User: The target is a RidA family protein from a Dehalococcoidia bacterium: MAREYIDVLRLPESMPWHYSQAVKVGNTVYVAGQVGAGEGSIEAQTQKAYESVVDVLAKAGATMDHVVRETVYLADRSKLPEVAKIRETFYGERFPASTAVFSGSGDGYDIEVEVTAVIDE

The starting design is an 89-residue minibinder: SREEIAEIIREMLEEAEEYEEEEDDEEAEELFSEFMADKFEELMDAAEELEGEDSEAAFELIFMIMRGFASNLSNFLSALRAASRRLSR

Structure prediction before any mutation:
């Protein structure tokens, strides 16, 4: 199957860590972890992270309804209820296979969301 | 130096705010990407010239900005503003 590499803005060659925003293989879309930039509340960061997921999926011809697998990286476990409340507005009644991992982001972000989507023909 | 990094970030923020007004122009996007490639290189060089914890803190800011850049313009602007505020402390 052909691979389609998806970027929003291509990282410069000088950067020490390169990655694609997504890679599409057939009807499967692997989306790199998305963050909510800035120092906002966990709610604001969660909203931005999921909005970024939506944007990247759209560039691949997918929507949140296509998401089948999700991993949420959350620095502070005690914030899970706030994250869940925002997350629910993005998925409707059916949710993907999901894992929450409680670890620091390492880059000054409190939440990161990575997903895999499968586009149904 | 810290002042040098702060100046580079300010230049990036000004350019990103201008680009926000021209986001749908392909020529503007190419110039923006070239500008930012040069600035990221300058940031990396400046961070390497620092020592110990100062260098580590500078690289943390650079990676935060990188993640925003790769994500989308809104996240990039937010990351630049956050970095600028941290350097003003």
């Amino acid at each position: 199957m052909a691979r389609e590499y998806i970027d929003v803005l291509r990282l410069p060659e000088s950067m020490p860590w390169h990655y694609s925003q997504a890679v599409k293989v057939g009807n499967t879309v692997y989306v790199a972890g998305q963050v909510g930039a800035g120092e906002g509340s966990i709610e604001a960061q969660t909203q931005k992270a999921y909005e970024s997921v939506v944007d990247v999926l759209a560039k691949a011809g997918a929507t949140m309804d296509h998401v089948v697998r999700e991993t949420v990286y959350l620095a502070d476990r005690s914030k899970l209820p706030e994250v869940a409340k925002i997350r629910e507005t993005f998925y409707g009644e059916r949710f993907p296979a999901s894992t929450a991992v409680f670890s620091g982001s390492g880059d000054g972000y409190d939440i990161e969301v990575e997903v895999t989507a499968v586009i149904d023909e | 130096s810290r002042e040098e990094i702060a100046e580079i970030i300010r230049e990036m923020l000004e350019e990103a705010e201008e680009y926000e007004e021209e986001e749908d122009d392909e020529e503007a996007e190419e110039l923006f990407s070239e500008f930012m490639a040069d600035k990221f290189e300058e940031l990396m060089d400046a961070a390497e010239e620092l020592e110990g914890e100062d260098s580590e803190a500078a690289f943390e800011l650079i990676f935060m900005i990188m993640r925003g850049f790769a994500s989308n313009l809104s996240n990039f602007l937010s990351a630049l503003r956050a970095a600028s505020r941290r350097l003003s402390r």

How does it sit?

Advisor: All structures and binding effects here are computed, not measured. The binder's second helix lies along the target loop carrying P12, M15 and P16. On the third helix, binder F69 rests against target L9, L11 and P12, while binder R67 hydrogen-bonds to target Y19 and G33 and pairs with target D107 and E112. The fourth helix reaches target A37, E39 and K48. This design is our initial reference, the one to beat.

User: Would mutating the binder from M to H at position 64, N to T at 72 and N to Y at 75 be a gain or a loss for binding?

Advisor: A predicted loss. In the reference, binder M64 lies against target Y109, binder N75 meets target A37, and binder N72 only grazes the surface. The variant has no reliable placement, so no single mutation can be blamed.

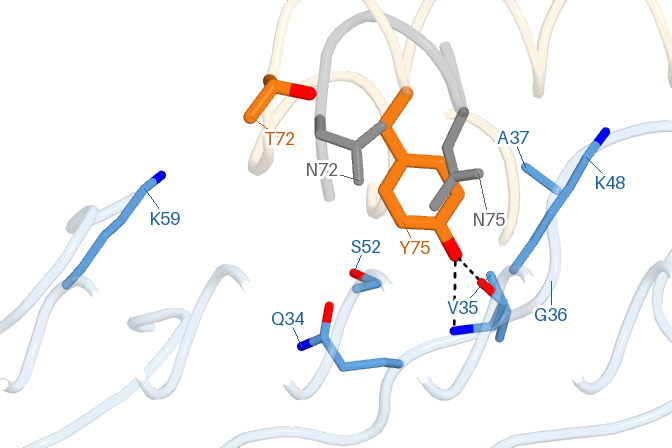
N to Y at position 75 and N to T at 72 near target A37 and S52, with old side chains gray, new ones orange and target residues blue. Each close-up shows one of several predicted models, with close polar atoms joined by dashes; the text follows the consensus of the predictions, so the two can differ.

User: How does E to D at position 30 affect recognition of the target?

Advisor: Predicted recognition looks essentially the same. Neither acid makes lasting contact from this spot on the second helix.

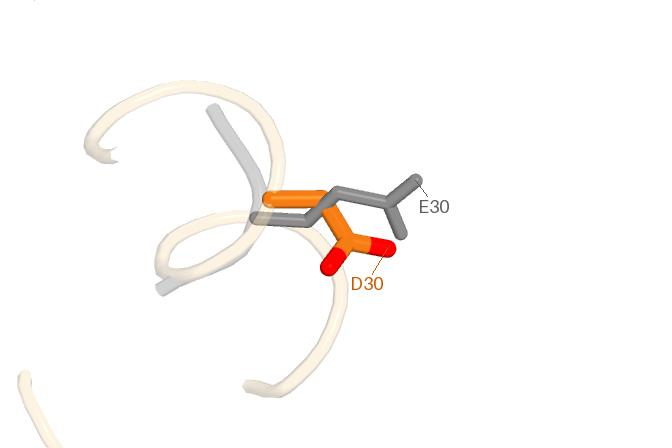
E to D at position 30, with no target residue near enough to draw.

User: Do S to W at position 33, R to M at 67 and N to L at 72 improve complementarity?

Advisor: No, predicted binding worsens, and the variant finds no convincing fit. Methionine cannot reproduce binder R67's salt bridges, which may contribute, though the other mutations could matter too.

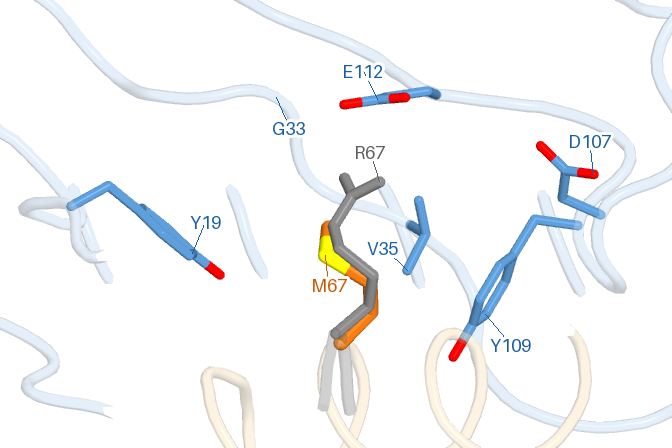
R to M at position 67, among target Y19, D107, Y109 and E112.

User: Do A to P at position 37, F to Y at 63 and A to D at 79 reduce affinity?

Advisor: Yes, they reduce predicted affinity, leaving the placement uncertain. Binder A37 and F63 originally touch target P12 and P16, respectively. Proline could disrupt the second helix, but it isn't tested alone.

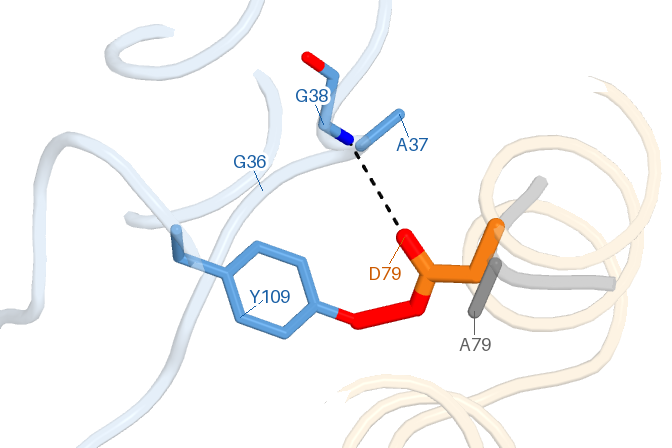
A to D at position 79, near target A37, G38 and Y109.

User: Do R to N at position 67, N to Y at 75 and R to N at 89 weaken binding?

Advisor: Yes, they are predicted to, and no dependable complex emerges. Asparagine lacks binder R67's reach and charge, but tyrosine at 75 also appears in an earlier losing variant, so the cause is open.

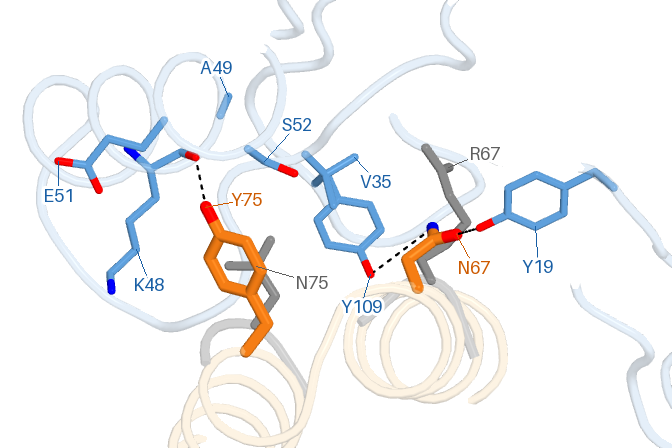
R to N at position 67 and N to Y at 75, near target Y19, K48 and Y109.

User: Would E to Y at position 29, S to Y at 33 and R to Y at 67 be a gain or a loss?

Advisor: Neither one, by prediction. Binder Y67 gives up arginine's polar bonds but still lies against target Y19, D107 and Y109. Binder Y29 meets target L9, and binder Y33 touches target P12 and bonds to the backbone of target R10, perhaps compensating. Arginine at 67 thus appears replaceable in this combination.

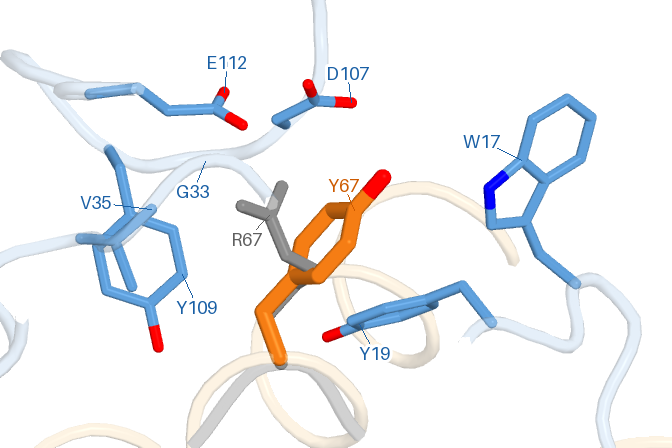
R to Y at position 67, among target Y19, D107 and Y109.

User: What happens to recognition with A to I at position 70, N to V at 75 and R to Y at 85?

Advisor: Predicted recognition suffers, with no trustworthy placement. Binder A70 nestles against target L11 and Y19, where isoleucine might crowd, while valine removes a polar group at 75. Their effects can't be separated.

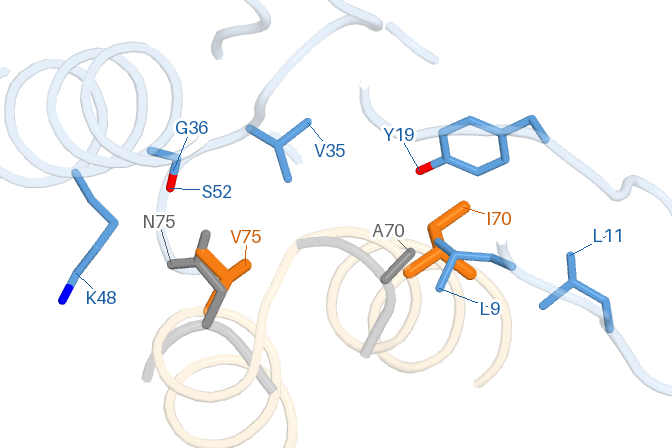
A to I at position 70 and N to V at 75, near target L11, Y19 and S52.

User: Do E to L at position 41, E to R at 60 and A to V at 70 improve complementarity?

Advisor: No, predicted binding is about unchanged. Binder V70 keeps alanine's contacts with target L11 and Y19 and its backbone bond to target Q21, so a little extra bulk seems to fit. Positions 41 and 60 only brush the target, before and after.

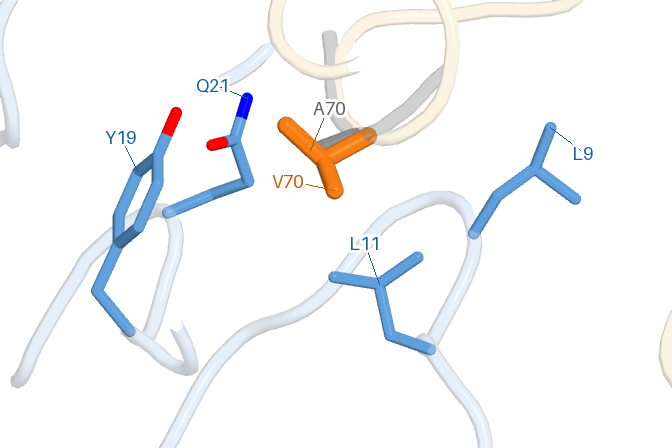
A to V at position 70, beside target L11, Y19 and Q21.

User: Do E to K at position 29, E to D at 30 and S to I at 71 reduce affinity?

Advisor: No, they raise predicted affinity, and this variant becomes the reference. On the third helix, binder I71 trades serine's hydrogen bond to target S52 for packing against target Q34 and V35, while binder N75 picks up that bond. Binder K29 lies against target L9 and bonds to the backbone of target V8. Since D30 was neutral alone, the added packing at 29 or 71 is the likelier source.

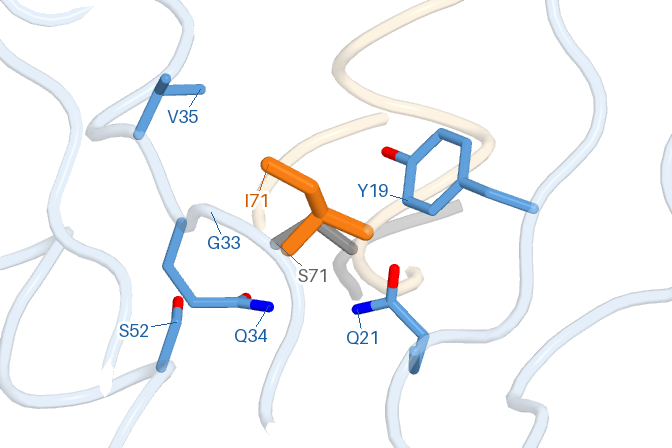
S to I at position 71, near target Q34, V35 and S52.

User: Does A to G at position 37 weaken binding?

Advisor: No, it greatly strengthens predicted binding, giving a new reference. Alanine's contact with target P12 gives way to a backbone hydrogen bond with target S14. Binder E26 and S33 also gain polar bonds to target R10, although binder K29 now sits near that like charge. Glycine usually costs helix stability, but losing the methyl group probably lets this helix settle closer to the loop.

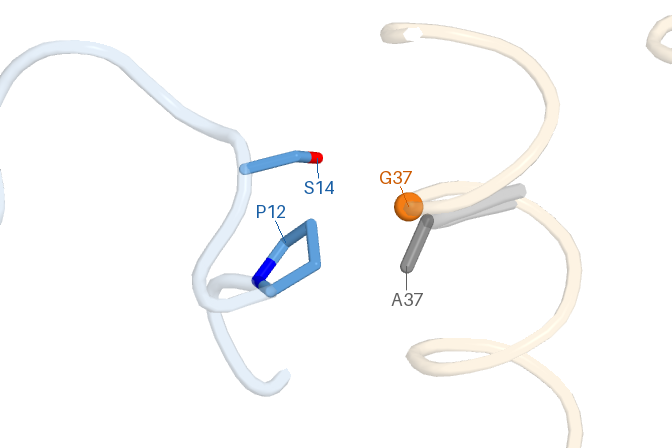
A to G at position 37, beside target P12 and S14.

User: Would S to A at position 33 be a gain or a loss?

Advisor: Neither, according to the prediction. Alanine loses the hydrogen bond to the backbone of target R10 but still leans on that residue, which apparently suffices here. Serine stays.

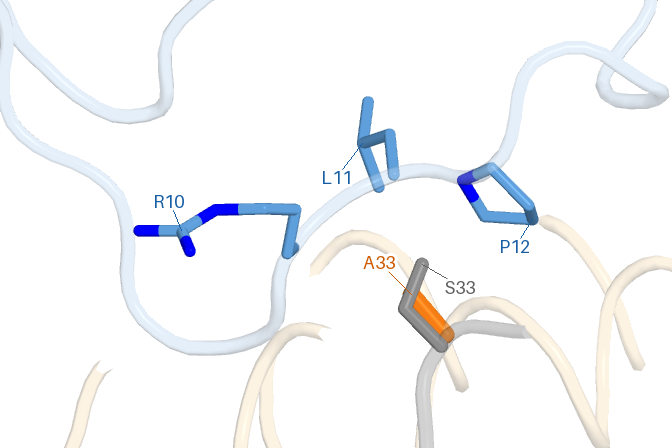
S to A at position 33, beside target R10, L11 and P12.

User: How does F to W at position 69 affect recognition?

Advisor: Predicted recognition suffers badly. Tryptophan keeps phenylalanine's contacts with target L9, L11 and P12 and even bonds to the backbone of target R10, but binder E26 loses its salt bridge to that arginine. The larger ring may disturb the loop, though the contacts don't fully explain so large a drop.

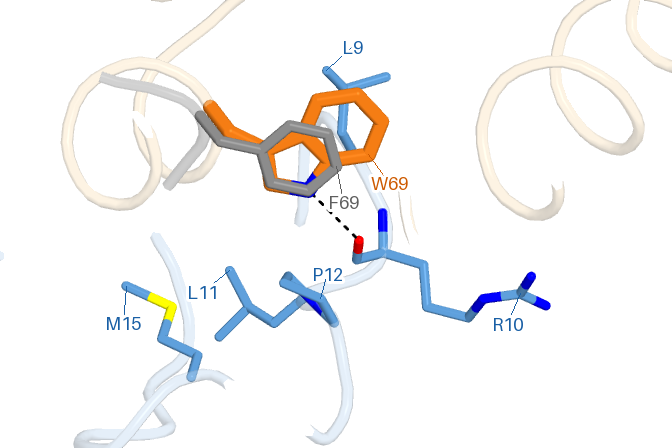
F to W at position 69, against target L9, R10, L11 and P12.

User: Do A to W at position 70, S to Y at 74 and N to L at 75 improve complementarity?

Advisor: No, predicted binding worsens sharply, and no credible fit remains. Binder S74 and N75 lose the side chains that bond to target K48 and S52, and tryptophan may overfill the space by target Y19. Any of these could be responsible.

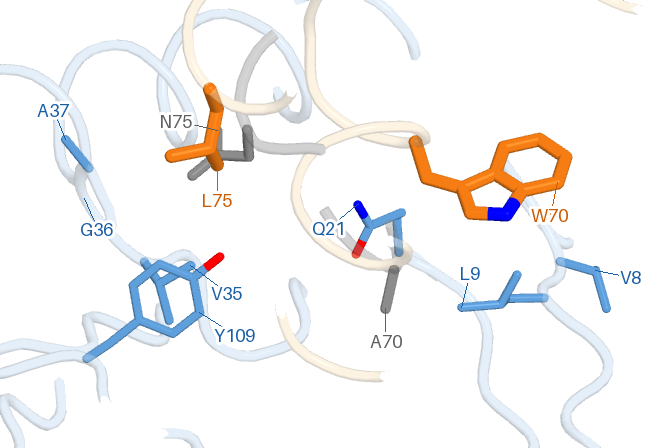
N to L at position 75 and A to W at 70, near target Q21, V35 and A37.

User: Does S to F at position 78 reduce affinity?

Advisor: Yes, it greatly reduces predicted affinity, and the placement becomes unreliable. Binder S78, on the fourth helix, hydrogen-bonds to target K48. Phenylalanine cannot, and is probably too bulky there.

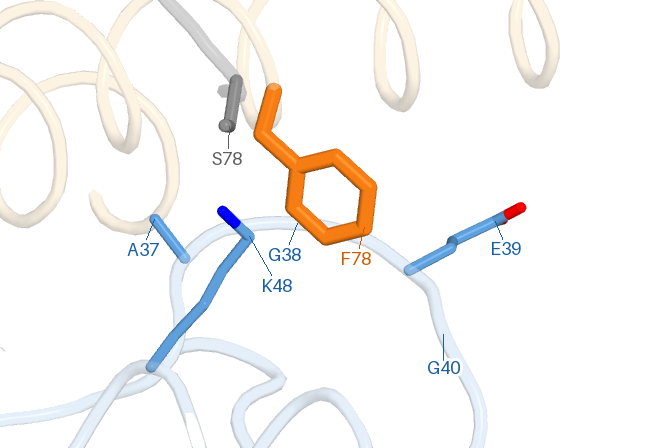
S to F at position 78, near target A37, E39 and K48.

User: Does N to E at position 75 weaken binding?

Advisor: No, it strengthens predicted binding and is carried into the reference. Glutamate keeps the bond to the backbone of target A37, drops the one to target S52, and lies against target G36. Binder M64 gains contact with target G38 and E39, suggesting a better seat along this loop. Nearby target K48 may favor the negative charge, but no salt bridge appears.

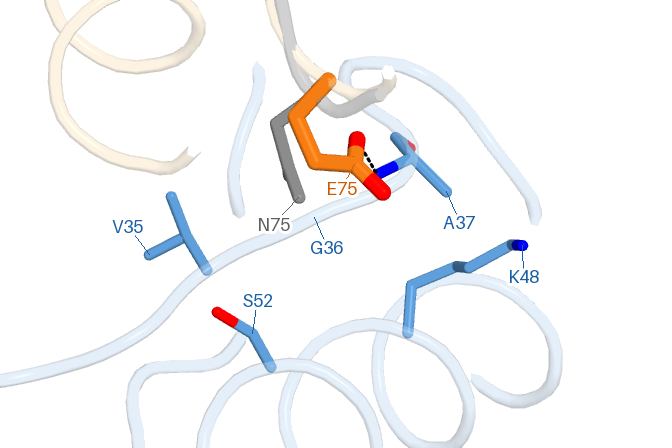
N to E at position 75, near target G36, A37 and K48.

User: Would F to Y at position 32 be a gain or a loss?

Advisor: A large predicted loss. Binder F32 rests on target L9, whereas tyrosine has no lasting contact. The binder shifts, and its E26 and D30 lose their salt bridges to target R10. The added hydroxyl seems ill suited to this hydrophobic spot.

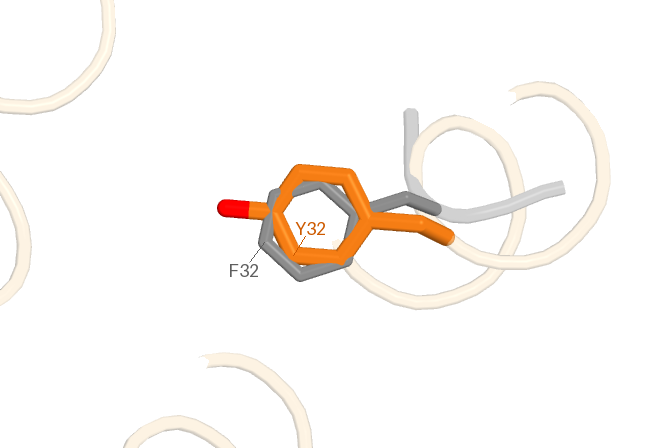
F to Y at position 32, with the old binder overlaid on the new pose and no target residue near enough to draw.

User: With E75 in place, how does S to A at position 33 affect recognition?

Advisor: Predicted recognition suffers. The backbone bond to target R10 goes as before, but now binder K29 also loses its bond to target V8. These bonds may support each other in this arrangement, so a mutation that is neutral in one design can cost in another.

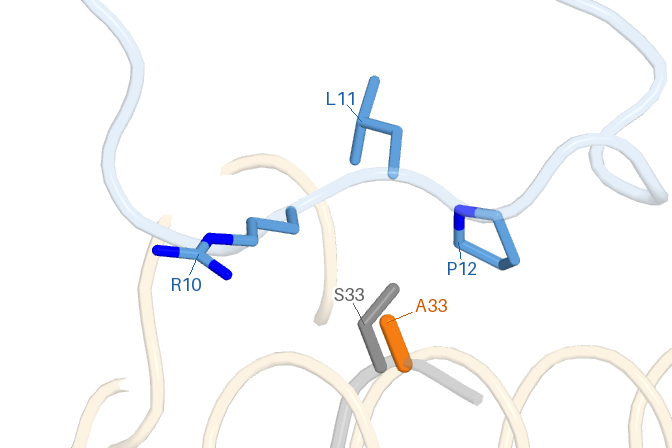
S to A at position 33, next to target R10, L11 and P12.

User: Do Y to H at position 19, E to D at 60 and I to L at 71 improve complementarity?

Advisor: No, predicted binding is far worse, with no settled placement. The binder's Y19 and E60 only skim the target, while its I71 fits against target Q34 and V35. Leucine's different branching is a suspect, but isn't isolated.

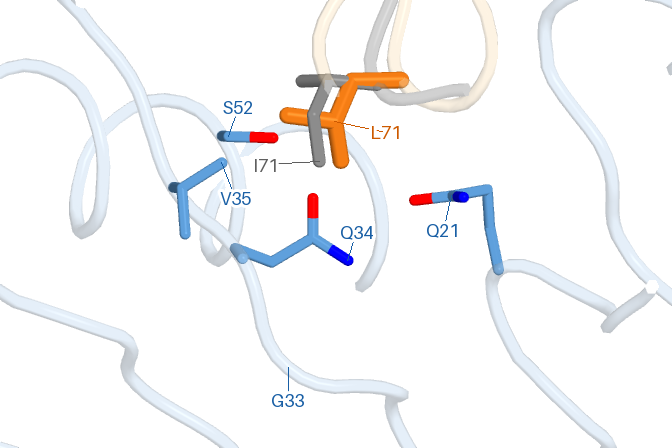
I to L at position 71, overlaid on the reference pose near target Q34 and V35.

User: Do F to N at position 69, I to V at 71 and E to Q at 75 reduce affinity?

Advisor: Yes, predicted affinity falls steeply, and the fit becomes uncertain. The variant removes the ring against target L9, L11 and P12, shortens the side chain against target V35, and neutralizes position 75. Their shares are unknown.

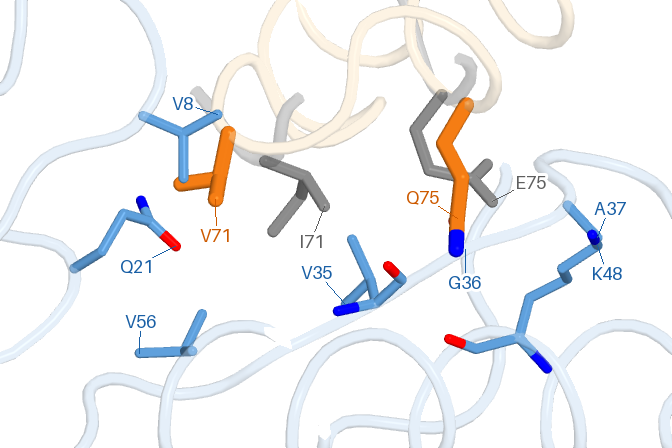
I to V at position 71 and E to Q at 75, overlaid on the reference pose near target V35, G36 and A37.

User: Which design comes out best?

Advisor: The one carrying K29, D30, G37, I71 and E75. Its interface is confidently modelled, and its predicted binding is far better than the starting design's.

Its sequence is: SREEIAEIIREMLEEAEEYEEEEDDEEAKDLFSEFMGDKFEELMDAAEELEGEDSEAAFELIFMIMRGFAINLSEFLSALRAASRRLSR

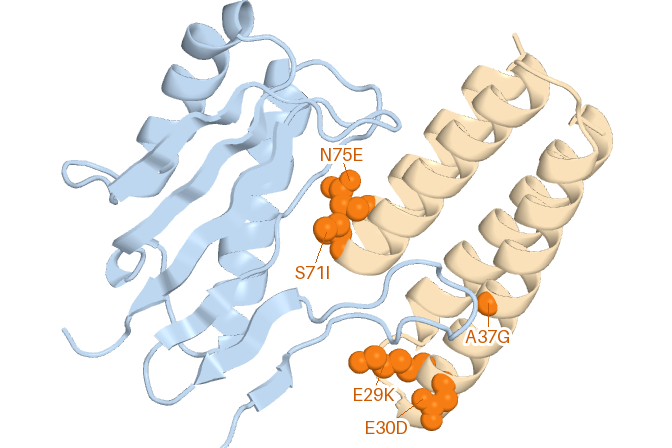
The whole final complex, with the target pale blue, the binder pale orange and side chains that differ from the start as orange spheres.

User: What does this target want from a binder?

Advisor: The predictions favor a close fit along the target loop from V8 to P16. That means binder phenylalanines at 32 and 69 against target L9, glycine at 37 beside target S14, and serine at 33 with acids at 26 and 30 around target R10. Binder K29 adds a bond to target V8.

Elsewhere, they favor a small residue at binder position 70, isoleucine at 71 against target Q34 and V35, glutamate at 75 along target G36 and A37, and serine at 78. Binder M64 and R67 cover target Y109, with the arginine also pairing with target E112.

They disfavor tyrosine at binder position 32, tryptophan at 69 and phenylalanine at 78, each very costly alone, and alanine at 33 once E75 is present. In these models, a well-fitting side chain tends to serve better than a larger one.